# A nanobody against a Bacillales ferredoxin-domain protein

A phenylalanine, the second of two in a row, marked the loop at the heart of this binding site. The target was a (2Fe-2S) ferredoxin domain-containing protein from Bacillales, and the binder was a 120-residue nanobody. All structures and binding outcomes here came from computation, and none was measured.

Target sequence: MDLEGRSDHFLMCHGKSCTRKGAEAVTNVIRETLAERDPAKTVHTTKTWCNGQCKHGPIVILYPKGTWYRSLTPILAKQLVLATLQQQPFFNHRFYRYTKGRFQKENDPKEG

Starting nanobody: QVQLQESGGGLVQPGGSLRLSCAASGSTSSILNIGWYRQAPGKQREQVATIDSDGNTYYADSVKGRFTISRDNAKNTVYLQMNSLKPEDTAVYYCNAVYAVGKYYDSESWGQGTQVTVSS

The two are predicted to dock like this:
């Protein structure tokens, strides 16, 4: 695998809490959608351990942009992949963005 | 399953306003997110605004401050108030809902689309 040909990287949490909340179904849809729609293999995926946000799982992080998505479902994850391949932002369940050298919460919801 | 019906599109001059409606029916209590995409001729479909089941709202940067998404739970209807319309807002606007099917799975529904045209 050669990273020079990659533009995006999904880091998909498979910590215990994210797995219990359905991380495997989310991962399967991300990888299946990429297999179908990314023949040039421009997007990489990696399963990771806990990232400290497990109460909001399943968590997926879009690297190198630094965008964090919470509470993903298979359809939301598919929408995220399709938007990423089109080089468009995706808003559903986005909860952190990385801008100007820092992470910022997308919305400051009182309850998650 | 959830079914969606859009209305409220039309022709308007630059600077004008329109309000789109998306009436949801069926298993509406299962909706996780509902909102709007748009597609202009020759362009890819893009997300415009969405509201989740907790009431959090999200907007494309190109529409922030001009568009407002809101929900009337009694009518199972989501609205997009579009103010200060620009020719660049011309597109077919589609309602999209993502809704739960069991514990870990979901599905999605699309409306038929409603045309918005902003021209002088």
């Amino acid at each position: 695998m050669d990273l020079e040909g990659r533009s995006d990287h999904f880091l998909m949490c498979h910590g215990k809490s994210c797995t219990r909340k359905g991380a495997e179904a989310v991962t399967n849809v991300i990888r299946e959608t990429l297999a179908e729609r990314d023949p040039a293999k421009t997007v990489h995926t990696t399963k990771t351990w806990c990232n400290g946000q497990c109460k909001h799982g399943p968590i997926v992080i879009l690297y190198p942009k630094g965008t964090w998505y919470r509470s993903l479902t298979p359809i939301l994850a598919k929408q995220l992949v399709l938007a990423t391949l089109q080089q468009q932002p995706f808003f559903n369940h986005r909860f952190y963005r990385y801008t100007k050298g820092r992470f910022q919460k997308e919305n400051d919801p009182k309850e998650g | 399953q959830v079914q969606l019906q859009e209305s409220g599109g039309g022709l308007v001059q630059p600077g004008g306003s329109l309000r789109l409606s998306c009436a949801a029916s069926g298993s509406t209590s299962s909706i996780l997110n509902i909102g709007w995409y748009r597609q202009a001729p020759g362009k890819q479909r893009e997300q415009v605004a969405t509201i989740d089941s907790d009431g959090n709202t999200y907007y494309a940067d190109s529409v922030k401050g001009r568009f407002t998404i809101s929900r009337d739970n009694a009518k199972n209807t989501v609205y997009l108030q579009m103010n200060s319309l620009k020719p660049e807002d011309t597109a077919v606007y589609y309602c999209n809902a993502v809704y739960a099917v069991g514990k870990y799975y979901d599905s999605e529904s699309w409306g038929q689309g409603t045309q918005v045209t902003v021209s002088s």

Numbering runs sequentially along each chain, without an antibody scheme. In the starting model, the binder's framework and CDR2 lay against that phenylalanine, target Phe91, while CDR1 reached target Asn92 and His93. CDR3 covered a helix beginning at target Pro74. A script chose the binder substitutions, and each variant was compared with the template, the best design up to that point.

## CDR3 and the start of the helix

The first variant, N33Y with D106T, was far less likely to bind, by the model. Binder Asn33 had hydrogen-bonded to target His93, and binder Asp106 to target Thr73 and the Ile75 backbone. A carboxylate suits the start of a helix, where backbone NH groups lack partners, and threonine may have been a poor replacement. No reliable pose emerged to test that idea.

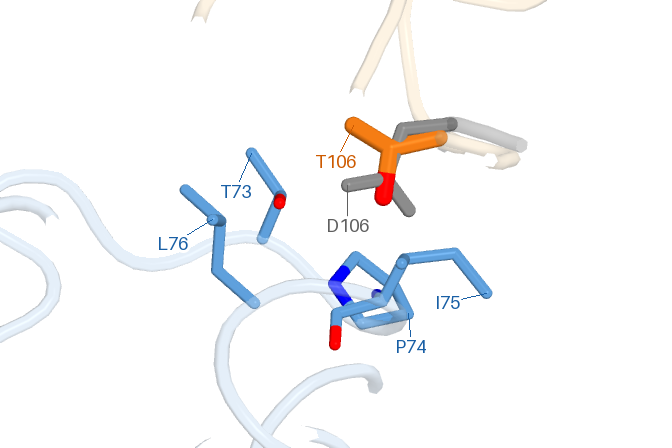
D106T is overlaid on the template pose near target Thr73 and Ile75, with the old side chain gray, the new one orange and target residues blue. Dashes in these pictures mark polar contacts in a single prediction; a bond that most other predictions lack is treated as absent in the text.

With Y105S and D106F, computed binding went down sharply. Binder Tyr105 had rested against target Pro74, a common pairing of rings. Serine offers little surface for that contact, and phenylalanine cannot reproduce aspartate's hydrogen bonds. Either loss could have mattered, and the complex could not be modelled with confidence.

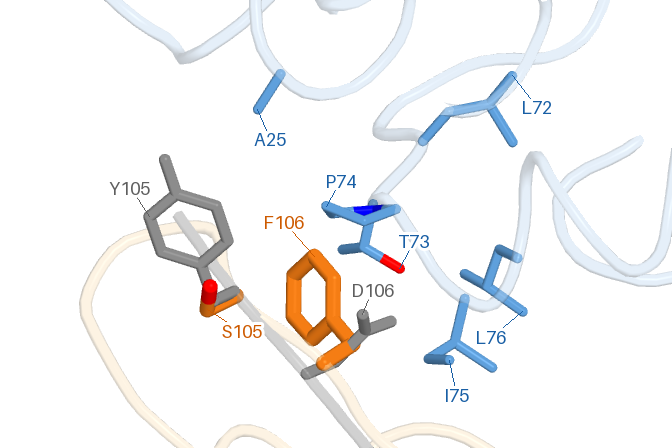
Y105S and D106F are overlaid on the template pose beside target Thr73, Pro74 and Ile75.

Y104R plus D106G also ranked far lower. Binder Tyr104 had lain against target Lys21 and Gly22 and hydrogen-bonded to the Arg20 backbone. Arginine brought positive charge toward this basic stretch, while glycine removed the side chain at 106 altogether. The placement was too uncertain to assign blame.

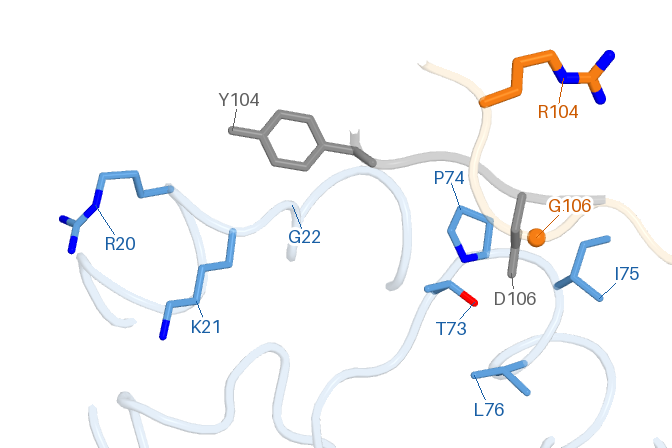
Y104R and D106G are shown on the template pose with target Arg20 to Gly22 and Thr73 to Leu76.

The calculation strongly disfavored V98W with D106L. Binder Val98 had made a compact hydrophobic contact with target Ile75 and Leu76, where tryptophan may have been too bulky. Leucine is close to aspartate in size but has no polar atoms in its side chain. Again there was no dependable pose.

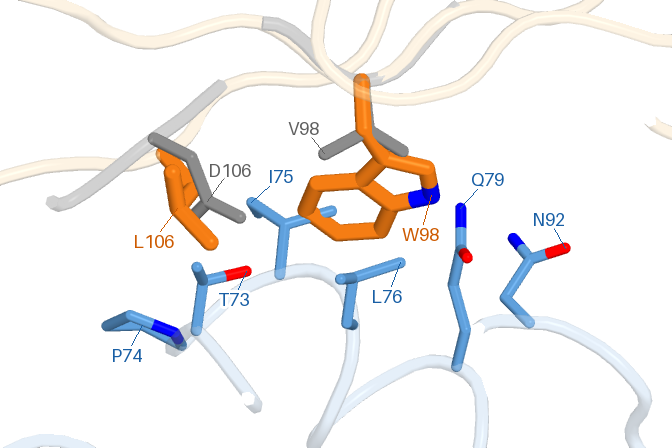
V98W and D106L are laid onto the template pose near target Thr73, Ile75 and Leu76.

## CDR2 and the edges of the site

Predicted affinity increased with T57I and Y104P. Binder Ile57 only grazed target Asn107, losing the backbone hydrogen bond that Thr57 had made. Pro104 kept contact with target Gly22 but gave up the tyrosine's contacts with Arg20 and Lys21. Elsewhere, binder Lys64 no longer sat close to the like-charged target Arg97. Relief of that repulsion, or a stiffer CDR3, may have helped, though the contacts did not clearly explain the gain. Both substitutions entered the template.

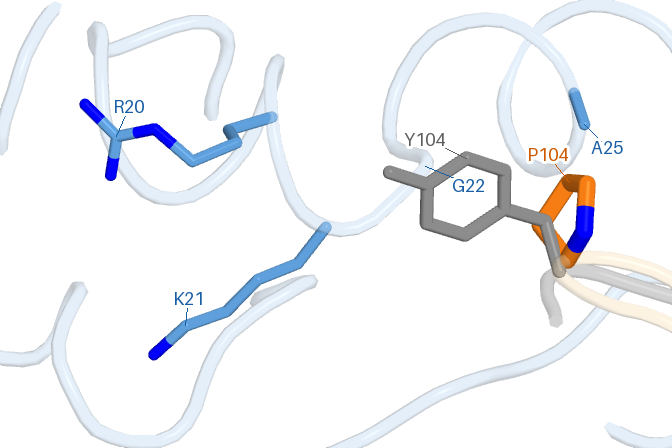
Y104P is shown beside target Arg20, Lys21 and Gly22.

The variant carrying N56R and Y59F ranked higher than this new template. Binder Asn56 had only brushed target Arg70 and Asn107, whereas Arg56 hydrogen-bonded to the Asn107 backbone and lay against Pro109. Its reach plausibly outweighed the cost of approaching the positive Arg70. Binder residue 59 made marginal contact with target Phe91 before and after, and binder Asn33 switched its hydrogen bond from His93 to Asn92. Both substitutions were carried forward, their separate contributions unknown.

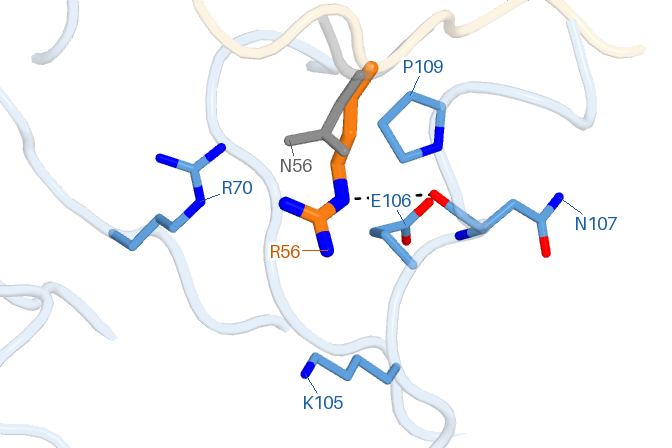
N56R is shown with target Arg70, Asn107 and Pro109.

## The loop around Asn92 and the neighboring helix

N33F with Y105F made binding much less likely in the model. Binder Phe33 touched target Leu76, Asn92 and His93 but could not keep the hydrogen bond to Asn92, and Phe105 scarcely reached Pro74. The salt bridges from binder Asp52 and Asp54 to target Arg70 disappeared, as did the Arg56 hydrogen bond. Added hydrophobic contact apparently did not repay these losses.

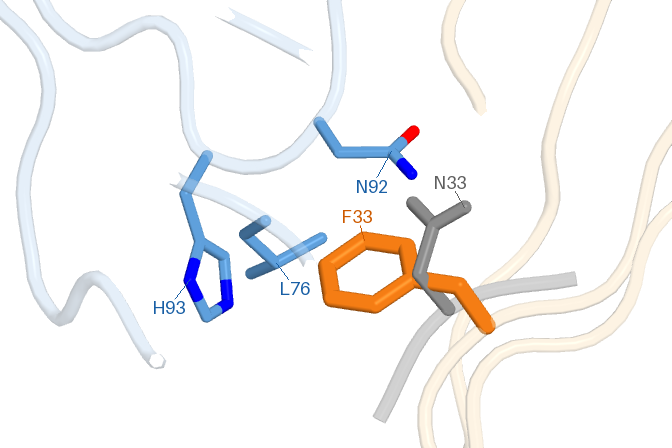
N33F is shown among target Leu76, Asn92 and His93.

Computed binding fell steeply for F59Y and D106S. The restored binder Tyr59 still only skimmed target Phe91. Ser106 kept a hydrogen bond to target Thr73 but lost both the contact with Ile75 and the bond to its backbone, suggesting that a short hydroxyl did only part of aspartate's job. Binder Asp52 also lost its salt bridge, although Ile57 gained a backbone hydrogen bond to target Asn107.

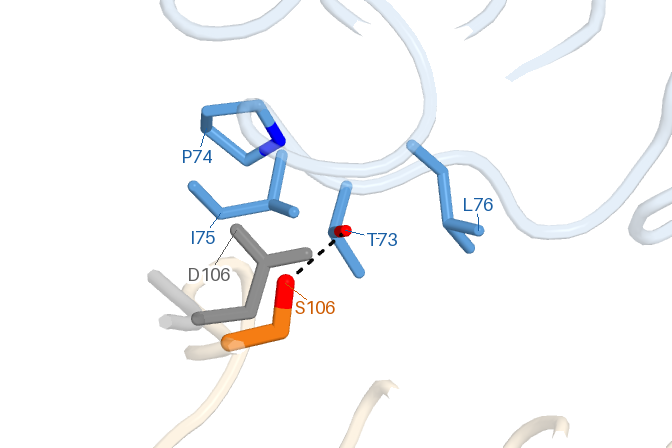
D106S is shown next to target Thr73 and Ile75.

P104T together with D106M was heavily disfavored by the calculation. Threonine removed the rigid binder proline beside target Gly22. Methionine, though flexible enough to fit many spaces, lacks the oxygens that had engaged Thr73 and Ile75. The model could not settle on a pose.

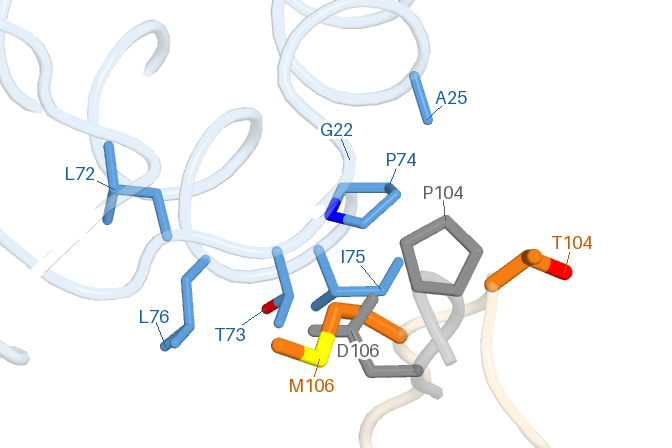
P104T and D106M are overlaid on the template pose near target Gly22, Thr73 and Ile75.

For T50M and D52N, predicted affinity decreased greatly. Binder Met50 touched target Asn92 without the hydrogen bond that Thr50 had made. Asp52 had formed a salt bridge with target Arg70 and bonded to the His93 backbone, but neutral Asn52 kept only a faint contact with His93. Binder Asp54 lost its salt bridge too, and Tyr58 let go of target Arg94 and Glu106, suggesting that these CDR2 contacts supported one another.

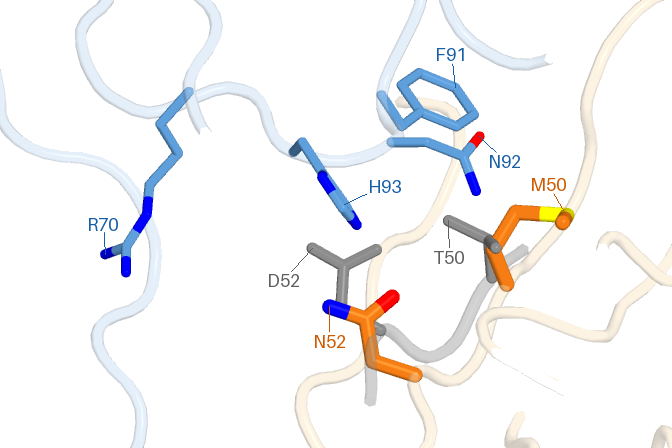
T50M and D52N are shown with target Arg70, Asn92 and His93.

The pair T50L and N96P ranked far below the template. Leucine removed the binder hydroxyl that had bonded to target Asn92, and proline removed the amide that had bonded to Gln79. Proline may also have distorted the strand leading into CDR3, but no trustworthy pose was available to show it.

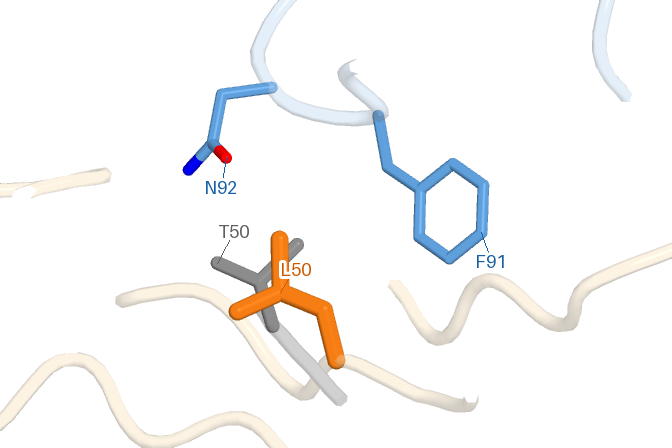
T50L is shown near target Phe91 and Asn92.

## The aromatic patch and the flanking contacts

D54W with Y58T left the nanobody far less likely to bind, by the model. Binder Asp54 had paired with target Arg70, while Tyr58 had lain against target Phe91 and Glu106 and bonded to the Arg94 backbone. The pose shifted, placing Trp54 against target Asp108 and Pro109, and Thr58 against Pro89. CDR1 gained contacts, but binder Gln44 left target Gln86 and Gln47 left Phe91. The charge and the aromatic ring may both have helped position the binder.

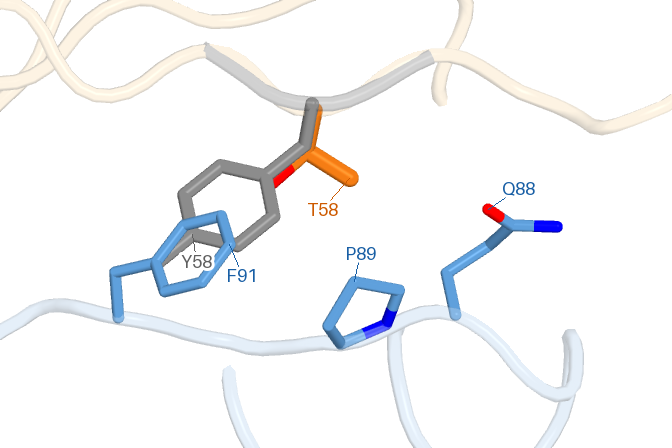
Y58T is shown near target Pro89 and Phe91, with the old binder laid onto the new pose.

A large drop in computed binding followed D106I and E108R. Binder Glu108 had touched target Ile75 and hydrogen-bonded to Gln79. Arginine reversed its charge while isoleucine removed the other CDR3 carboxylate, leaving neither acid to meet the helix. The resulting complex was too uncertain to interpret.

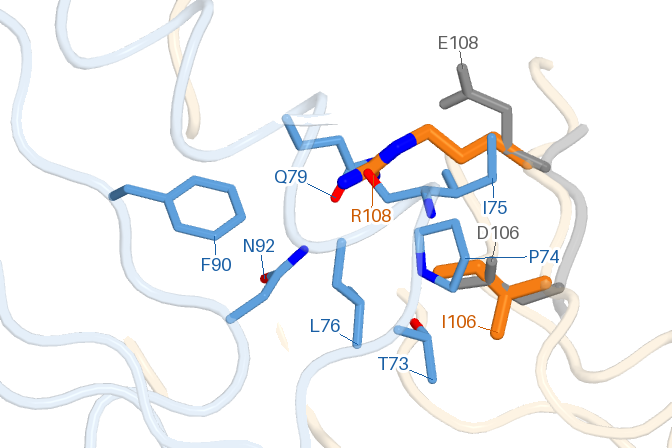
D106I and E108R are overlaid on the template pose near target Thr73, Ile75 and Gln79.

The calculation ranked Y58D with V98Y much lower. Aspartate removed the binder ring from target Phe91 and probably brought negative charge near target Glu106. Tyrosine at 98, like tryptophan earlier, may have crowded Ile75 and Leu76. Without a credible pose, both explanations remained tentative.

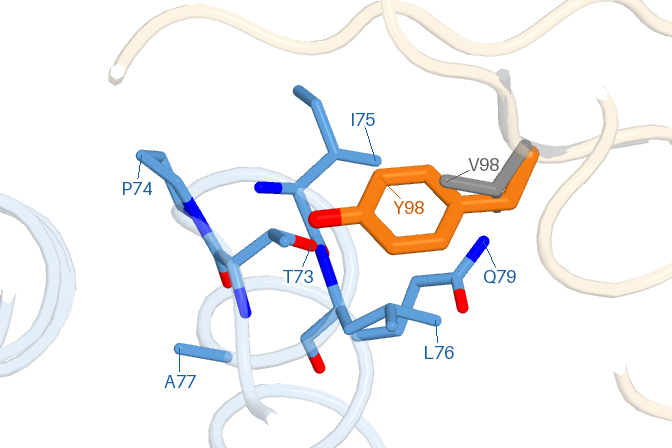
V98Y is laid onto the template pose beside target Ile75 and Leu76.

N33Q and I57Q decreased predicted affinity, though more moderately. Binder Gln33 still touched target Asn92 but lost the hydrogen bond, and residue 57 remained peripheral, near Pro109. Binder Thr50 and Tyr58 gained contact with Asn92, but the Arg70 salt bridges and the Arg56 hydrogen bond were lost. Since glutamine retains an amide, side-chain length may have mattered at 33.

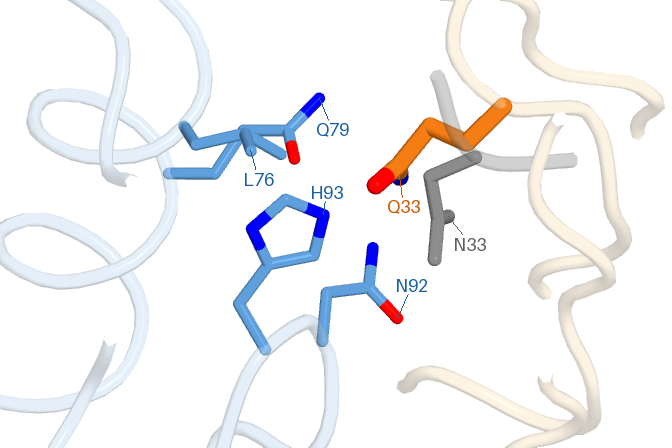
N33Q is shown with target Asn92 and His93.

R56N combined with D106S was strongly disfavored. Returning to asparagine shortened the binder side chain that had reached target Asn107 and Pro109, while serine again replaced the carboxylate at the helix. Unlike the earlier Ser106 variant, this one gave no reliable pose, perhaps because separate parts of the interface weakened together.

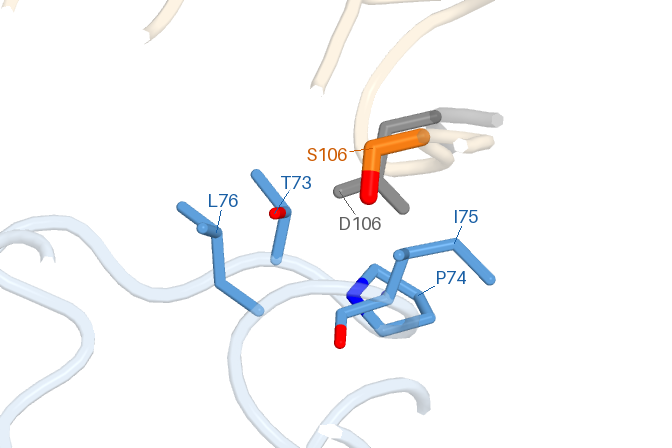
D106S is overlaid on the template pose beside target Thr73 and Ile75.

With D106N and S107D, the modelled likelihood of binding fell sharply. Asparagine preserved the shape of binder Asp106 but not its charge. The new acid sat next door, where binder Ser107 had hardly contacted target Ile75. The pose was unresolved, but the result suggested that charge and position both mattered, unless Asp107 was itself disruptive.

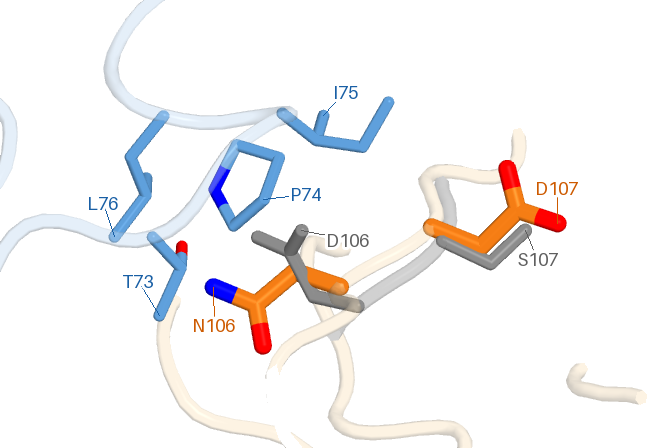
D106N and S107D are overlaid on the template pose near target Thr73 to Leu76.

## The whole interface

The best design was the variant that added N56R and Y59F to T57I and Y104P. It ranked far higher than the starting nanobody, and its interface was predicted with confidence.

Final nanobody: QVQLQESGGGLVQPGGSLRLSCAASGSTSSILNIGWYRQAPGKQREQVATIDSDGRIYFADSVKGRFTISRDNAKNTVYLQMNSLKPEDTAVYYCNAVYAVGKPYDSESWGQGTQVTVSS

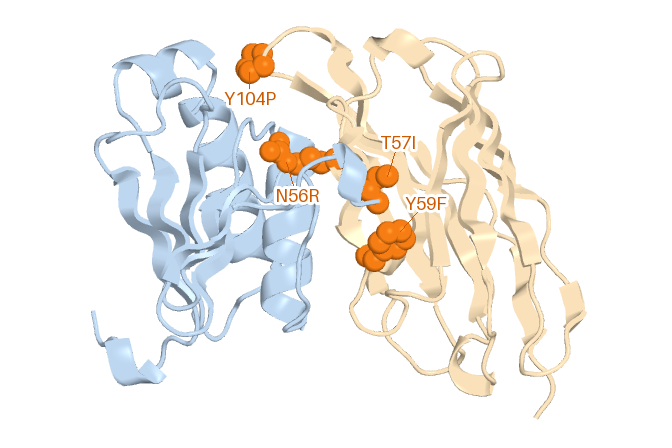
The final complex is shown with the target pale blue, the binder pale orange and the side chains that differ from the start as orange spheres.

At the target helix, the predictions favored aspartate at binder position 106, bonding to Thr73 and the Ile75 backbone. Every variant that replaced it ranked far lower, although each carried a second substitution. Around it, the favored arrangement had a compact Val98 against Ile75 and Leu76, Tyr105 against Pro74, and polar Asn96 and Glu108 bonding to Gln79.

At the central loop, the predictions favored binder Tyr58, Gln47 and Ala60 around target Phe91, with small hydrogen-bonding side chains at 33 and 50 for Asn92. Target Arg70 was best served by the acids at binder positions 52 and 54. The edges allowed more change, accepting a long Arg56 toward target Asn107 and Pro109, and a proline at 104 beside Gly22.

The calculations argued against variants that put aromatic bulk at binder positions 33 or 98, removed the ring at 58, neutralized the interface acids, or traded hydrogen bonds for hydrophobic contact.